Researcher: How does a small helical protein cover an exposed hydrophobic patch while accommodating the charges around it? The target is a response regulator from Pedobacter, possibly just one domain.

Target sequence: MKRTRAIVVDDDKLVLFIHKIMIEDCRPVWDTDYFPDGQSALDYINAQASKEINFIIFLDISMPGLNGWEMLDELEKNPFYNQMFVVLVTAFNSAEDKIKSARYKQVKAHIAKPFKTNDFNLLKSNESLAPFFENSVSTENIS

Starting minibinder: QIDFAERFELILEYAKKLKRNGQLDPEVIRALIFAIIKFMERAGASEEDEEEGRRVAREFEELAQ

Predicted complex (target, then binder):
């Protein structure tokens, strides 16, 4: 019975545009919201979070203001954090980023910008993220 | 009032940035071309706009060399 919400956060308008096209082609059934900064995304997520909603969050790290690491720190404070599944989306997908991200249990995958069609196939294969790619026929909460 | 030429040029400039950073490989090029095609389909590009999109896609091929 949980709804899925997808969140895309990137301060680069062109990246948001490209990723919007890619995500909506791949998952037109998702309720997806796009944010140009971490604070606006965080405010929205905190306002919407409930036991009834699972989030998949595509999060850019290098943002002005509230950066992606700081946003992850804030998300951890949310009582529904275990229902928030983060995919880090970075320019270089560096070993340093992977090491730092390891301490955030809800970071489930890393993608280098821009999204490529094969990235969605890899996400579908990720055990923690696979439920987001099941179609509307999924009934896992029906008793 | 979509300016397709402006959007295509922005995508082309992004591709040039990726090339300077060593990140413009064939899979990335295909993703950028796919984004152009899907943008045109969803926004209702005219024949003239589609021709411009194909011109930009050819520039991606040149960048890959």
């Amino acid at each position: 019975m949980k709804r899925t919400r997808a969140i895309v956060v990137d301060d680069d308008k062109l990246v948001l545009f490209i990723h919007k096209i890619m995500i909506e082609d791949c998952r037109p059934v998702w309720d997806t919201d796009y944010f140009p900064d971490g604070q606006s995304a965080l405010d929205y997520i905190n306002a919407q979070a409930s036991k009834e909603i699972n989030f998949i969050i595509f999060l850019d790290i290098s943002m002005p203001g509230l950066n992606g690491w700081e946003m992850l720190d804030e998300l951890e404070k949310n009582p529904f954090y275990n229902q928030m599944f983060v995919v880090l989306v970075t320019a270089f997908n560096s070993a340093e980023d992977k090491i730092k991200s390891a301490r955030y249990k809800q970071v489930k995958a890393h993608i280098a910008k821009p999204f490529k069609t094969n990235d969605f196939n890899l996400l579908k294969s990720n055990e923690s993220l696979a439920p987001f790619f099941e179609n509307s026929v999924s009934t896992e909460n029906i008793s | 009032q979509i300016d397709f030429a402006e959007r295509f040029e922005l995508i082309l400039e992004y591709a040039k940035k990726l090339k300077r950073n060593g990140q413009l490989d064939p899979e990335v090029i295909r993703a950028l071309i796919f984004a152009i095609i899907k943008f045109m389909e969803r926004a209702g590009a005219s024949e003239e706009d589609e021709e411009e999109g194909r011109r930009v896609a050819r520039e991606f091929e040149e960048l890959a060399q």

Modeller: Every structure and effect on binding here is computed, not measured. Each variant is compared with the parent sequence, meaning the best design so far.

Researcher: What do L10K, I11M, Y14L and E27R do together?

Modeller: They rank far worse, with no reliable pose. In the parent sequence, the binder's first helix lays L10, I11 and Y14 against hydrophobic target residues, while E27 on the second meets target K116. Losing the ring and adding positive charges could both hurt.

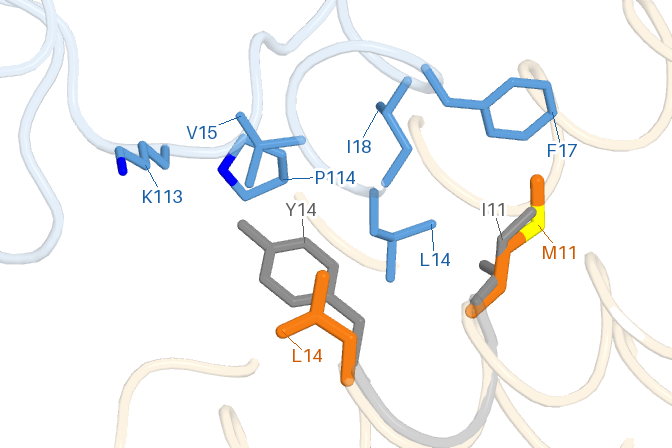
Y14L and I11M overlaid on the parent pose near target L14, F17 and I18, with old side chains gray, new ones orange and target residues blue. In every panel, a dashed line is a polar contact in that particular model; the text follows the consensus of the predictions, so the two can differ.

Researcher: And L32V, in the second helix?

Modeller: A large predicted loss. Leucine only grazes target I18 and P114, yet with valine the binder cannot be placed confidently. Those light contacts don't explain so large an effect.

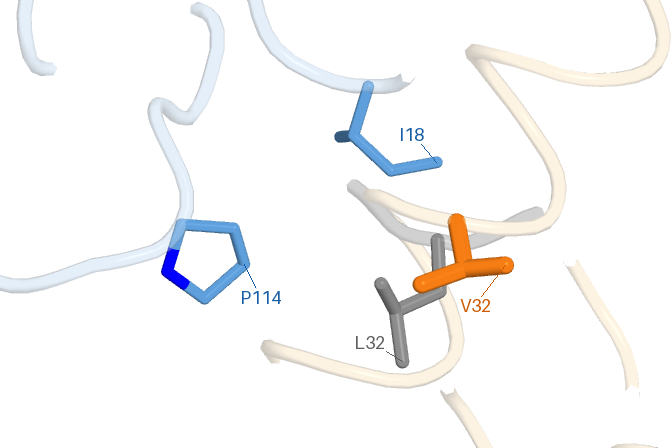
L32V beside target I18 and P114.

Researcher: What about A35V, a turn further along?

Modeller: It comes out far ahead in the prediction and joins the parent sequence. Alanine scarcely reaches target I18 and I21, whereas valine rests against both and M22. It probably fills a hydrophobic gap, though binder I11 loosens from target F17.

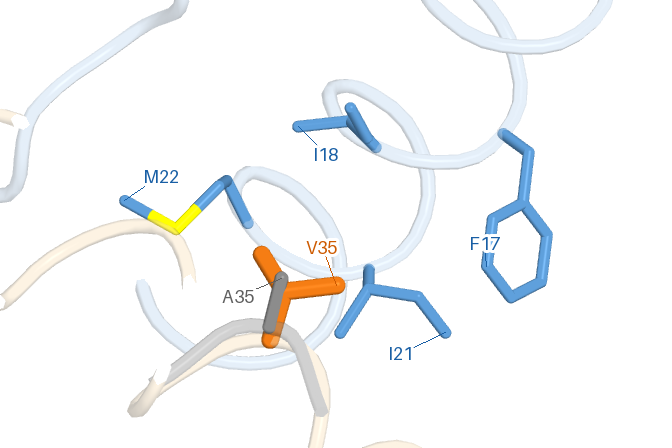
A35V among target F17, I18, I21 and M22.

Researcher: How does R42K fare?

Modeller: It ranks about the same and is not kept. Arginine, further along the second helix, skims target E24 and D25. Lysine forms a salt bridge with E24, perhaps too exposed to water to add much.

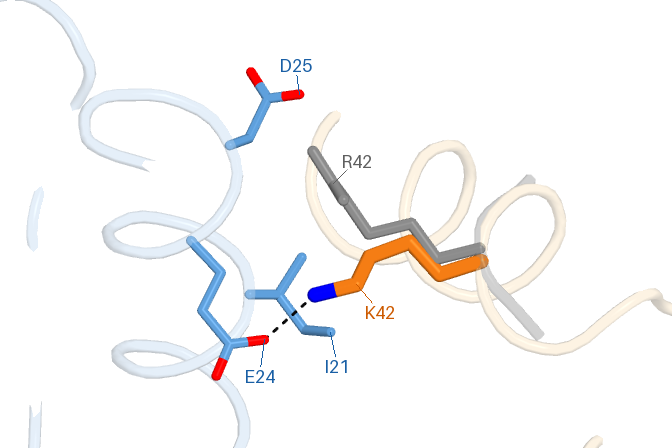
R42K near target E24 and D25.

Researcher: What of I11P, Y14W, F34M and K38H?

Modeller: That variant underperforms in silico and sits differently. Proline touches target F17 but may strain the first helix. Tryptophan meets target K13 and L14, giving up tyrosine's contacts with V15, I18 and P114. Methionine loses phenylalanine's hold on target M22 and D25, and histidine trades the D25 salt bridge for a hydrogen bond. Any of these could contribute.

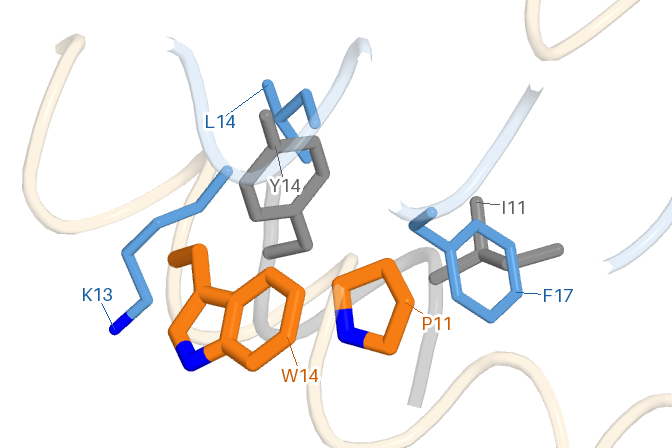
Y14W and I11P near target K13, L14 and F17, with the old binder overlaid on the new pose.

Researcher: What happens with L32F?

Modeller: It ranks far worse, although phenylalanine lies more fully against target I18 and P114 than leucine does. Since smaller valine also loses, leucine's particular shape may support the binder's own packing.

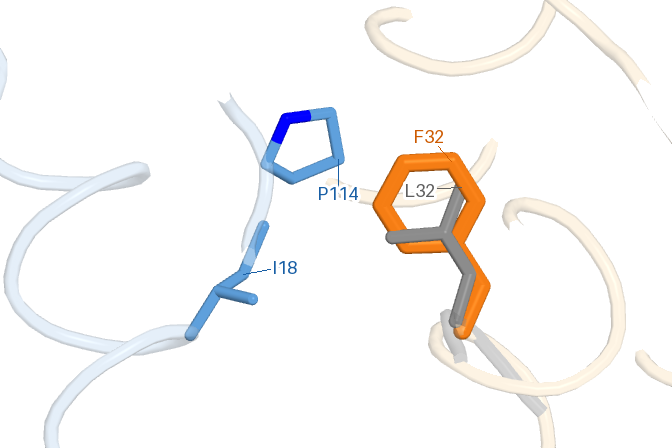
L32F beside target I18 and P114.

Researcher: And Q23W, A31M, F34Y and R42H?

Modeller: The set is computed to be strongly unfavorable, leaving the pose uncertain. Originally, Q23 in the binder's loop hydrogen-bonds to the backbone of target A91, while binder A31 meets target K116, and F34 meets target M22 and D25. Added bulk might crowd these spots, but no replacement is isolated.

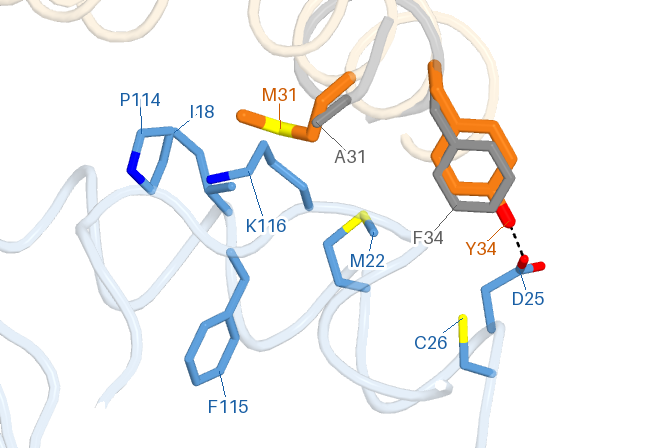
F34Y and A31M near target M22, D25 and K116.

Researcher: How about I11F with R42E?

Modeller: They come out far behind in the prediction. Phenylalanine engages target L14, F17 and I18, where isoleucine only brushes the first two. However, glutamate puts a negative charge beside target E24, and repulsion plausibly outweighs the extra contact.

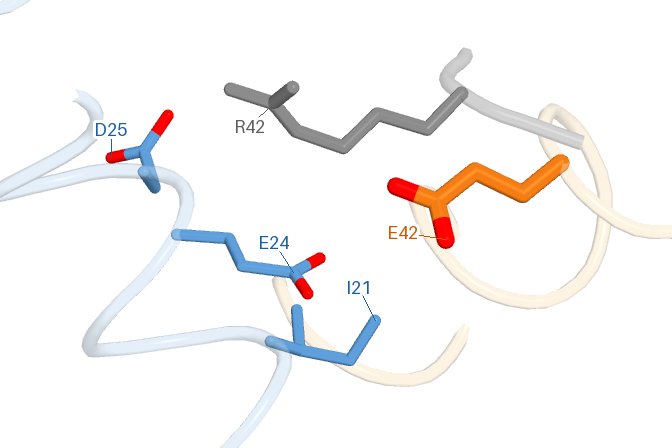
R42E near target E24 and D25.

Researcher: What follows from Y14N, E27L, V28F and L32I?

Modeller: A large predicted loss, without a dependable pose. Small, polar asparagine seems a poor substitute for a ring spanning target L14, V15, I18 and P114. The other replacements alter residues facing target P114 or K116, so the cause stays unresolved.

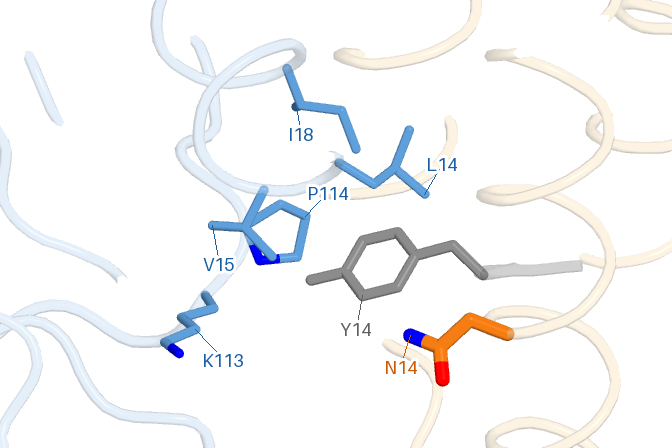
Y14N overlaid on the parent pose near target L14, V15, I18 and P114.

Researcher: Does A31V change anything?

Modeller: The ranking is essentially level, so the parent sequence stays. Valine keeps alanine's contact with target K116 and adds M22, but binder L18 leaves target P114. Such shifts may cancel out.

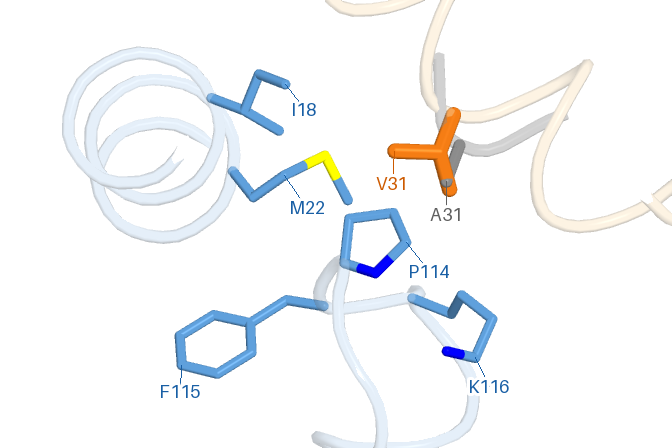
A31V near target M22 and K116.

Researcher: And E62A, in the third helix?

Modeller: It is computed to be neutral and is not retained. Neither side chain makes lasting contact with the target.

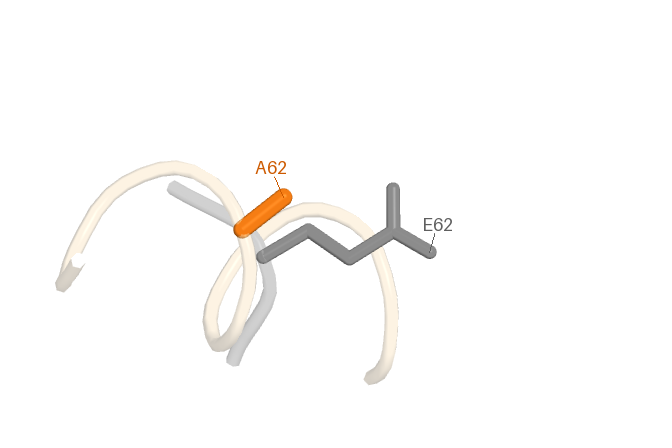
E62A, with no target residue close enough to draw.

Researcher: What about R7F with R42K?

Modeller: The pair outperforms the parent sequence in silico, and both carry forward. In the first helix, arginine touches target F17, while phenylalanine covers L14 too. Binder I2 and I11 also settle against that patch, and lysine pairs with target E24. Because R42K alone is neutral, the gain probably comes from matching an aromatic ring to a hydrophobic surface.

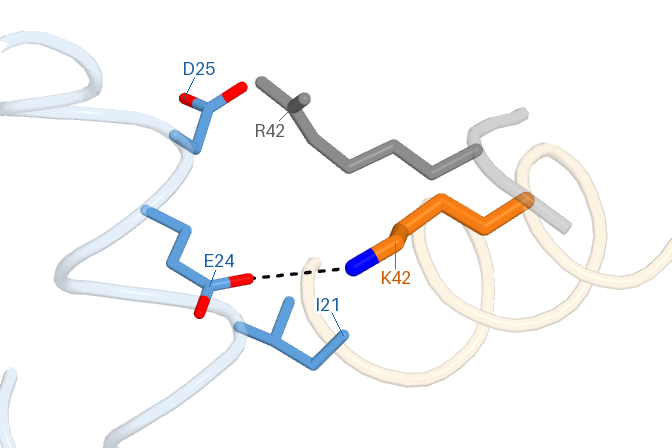
R42K beside target I21, E24 and D25.

Researcher: How do F7V, Y14I, F39L and K42H fare?

Modeller: They rank far worse, and no trustworthy pose emerges. Rings facing target L14 or F17 become smaller aliphatic groups, and mostly uncharged histidine replaces the partner of target E24. Reduced coverage and lost charge pairing are both plausible causes.

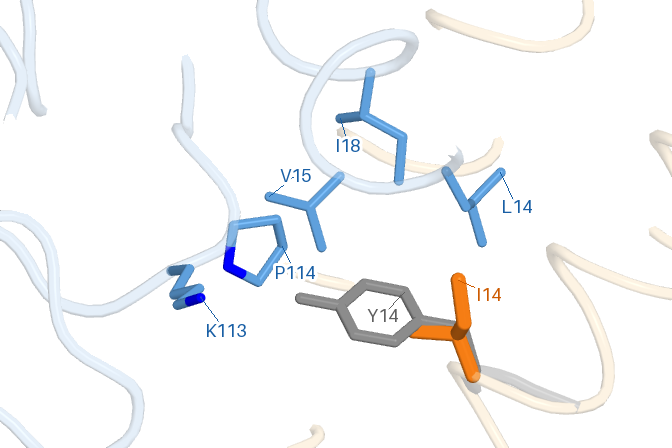
Y14I overlaid on the parent pose near target L14, V15, I18 and P114.

Researcher: And I2F, Q23L, A31V and F39A?

Modeller: A predicted gain, making this the parent sequence. Binder positions 2 and 39 still touch target F17, one with more bulk and one with less. Leucine gives up glutamine's hydrogen bond to target A91 but stays against F92, a suitable nonpolar partner. Valine adds target M22, while binder K38 loses its salt bridge to target D25. No single replacement earns the credit, and A31V alone is neutral in an earlier background.

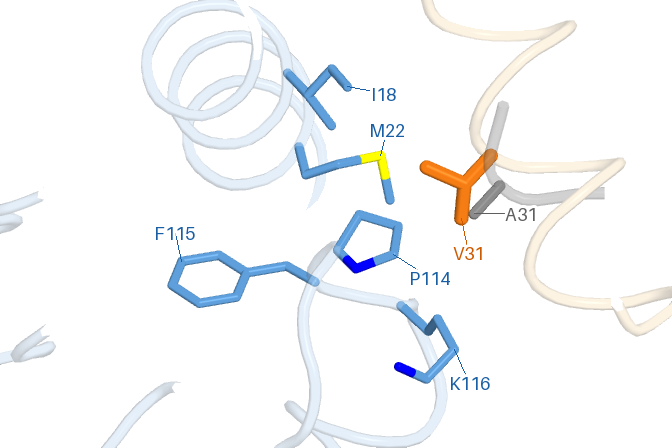
A31V beside target M22 and K116.

Researcher: What do F34P, I37R, F60I and E61R do?

Modeller: They underperform badly in silico. Proline loses phenylalanine's contacts with target I21, M22 and D25 and may distort the second helix. The other positions have no persistent target contact before or after, though they could affect the fold.

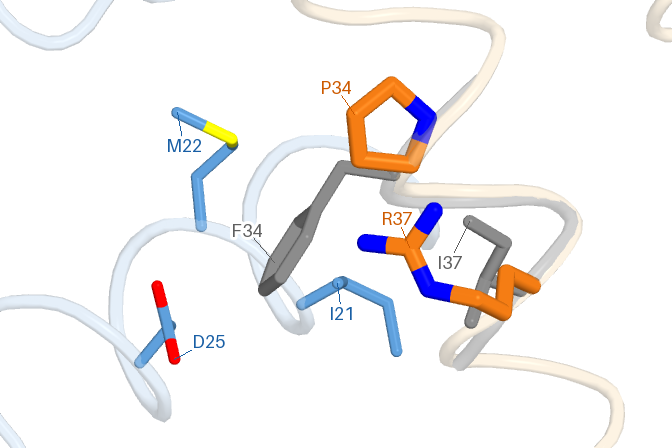
F34P and I37R with target I21, M22 and D25.

Researcher: What about V31L?

Modeller: It ranks worse. Leucine keeps target M22 and reaches I18 and P114 but leaves K116, while binder F34 loses target M22. With alanine and valine both tolerated, leucine may be large enough to displace its neighbor.

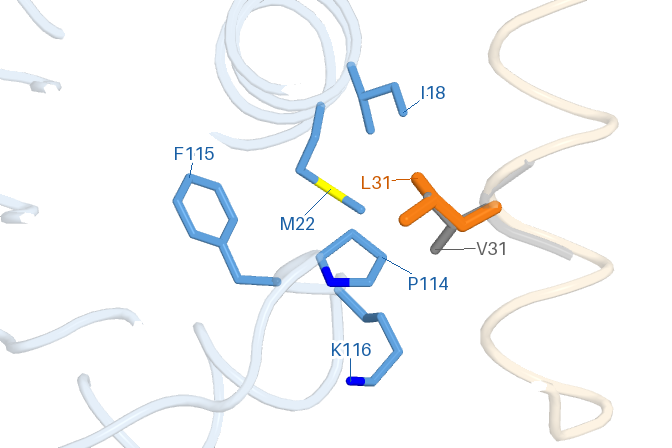
V31L among target I18, M22, P114 and K116.

Researcher: And L23M with V28T?

Modeller: The prediction shows little change, so neither is kept. Methionine meets target F92 more lightly than leucine, and threonine retains valine's contact with target P114 but not K116. Binder L18 gains contact with target P114, possibly compensating.

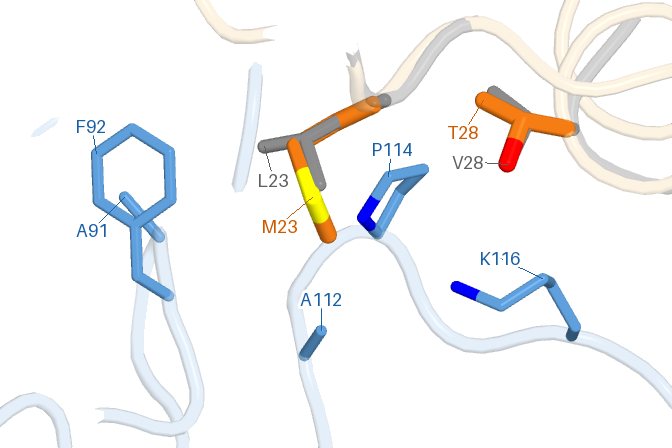
V28T and L23M near target F92, P114 and K116.

Researcher: Which design ranks best overall?

Modeller: The one carrying I2F, R7F, Q23L, A31V, A35V, F39A and R42K. It ranks far better than the start, with a confidently predicted interface.

Final sequence: QFDFAEFFELILEYAKKLKRNGLLDPEVIRVLIFVIIKAMEKAGASEEDEEEGRRVAREFEELAQ

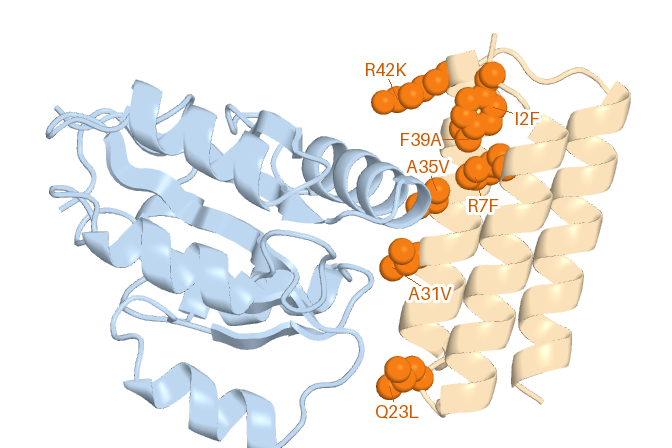
The final complex, with the target pale blue, the binder pale orange and side chains that differ from the start as orange spheres.

Researcher: So what does this target want from a binder?

Modeller: The predictions favor closely fitted hydrophobic coverage of target L14, F17, I18, I21 and M22. The clearest evidence supports compact valine at binder position 35, followed by phenylalanine at 7. Binder Y14 and F34 supply broad aromatic contacts, and every variant replacing either ranks lower, though always with other replacements present.

Around that center, the modelled interface sets binder F2 and A39 against target F17, L23 against target F92, and V28 against target P114 and K116. At the charged rim, binder E6 pairs with target K13, and K42 with target E24, although arginine at 42 ranks similarly.

The predictions also favor keeping leucine at binder position 32 and a small side chain, alanine or valine, at 31. Less directly, combined variants argue against prolines within the contacting helices and a negative charge facing target E24. Extra contact alone is a poor guide: L32F and V31L both touch more of the target, yet both are computed to be unfavorable.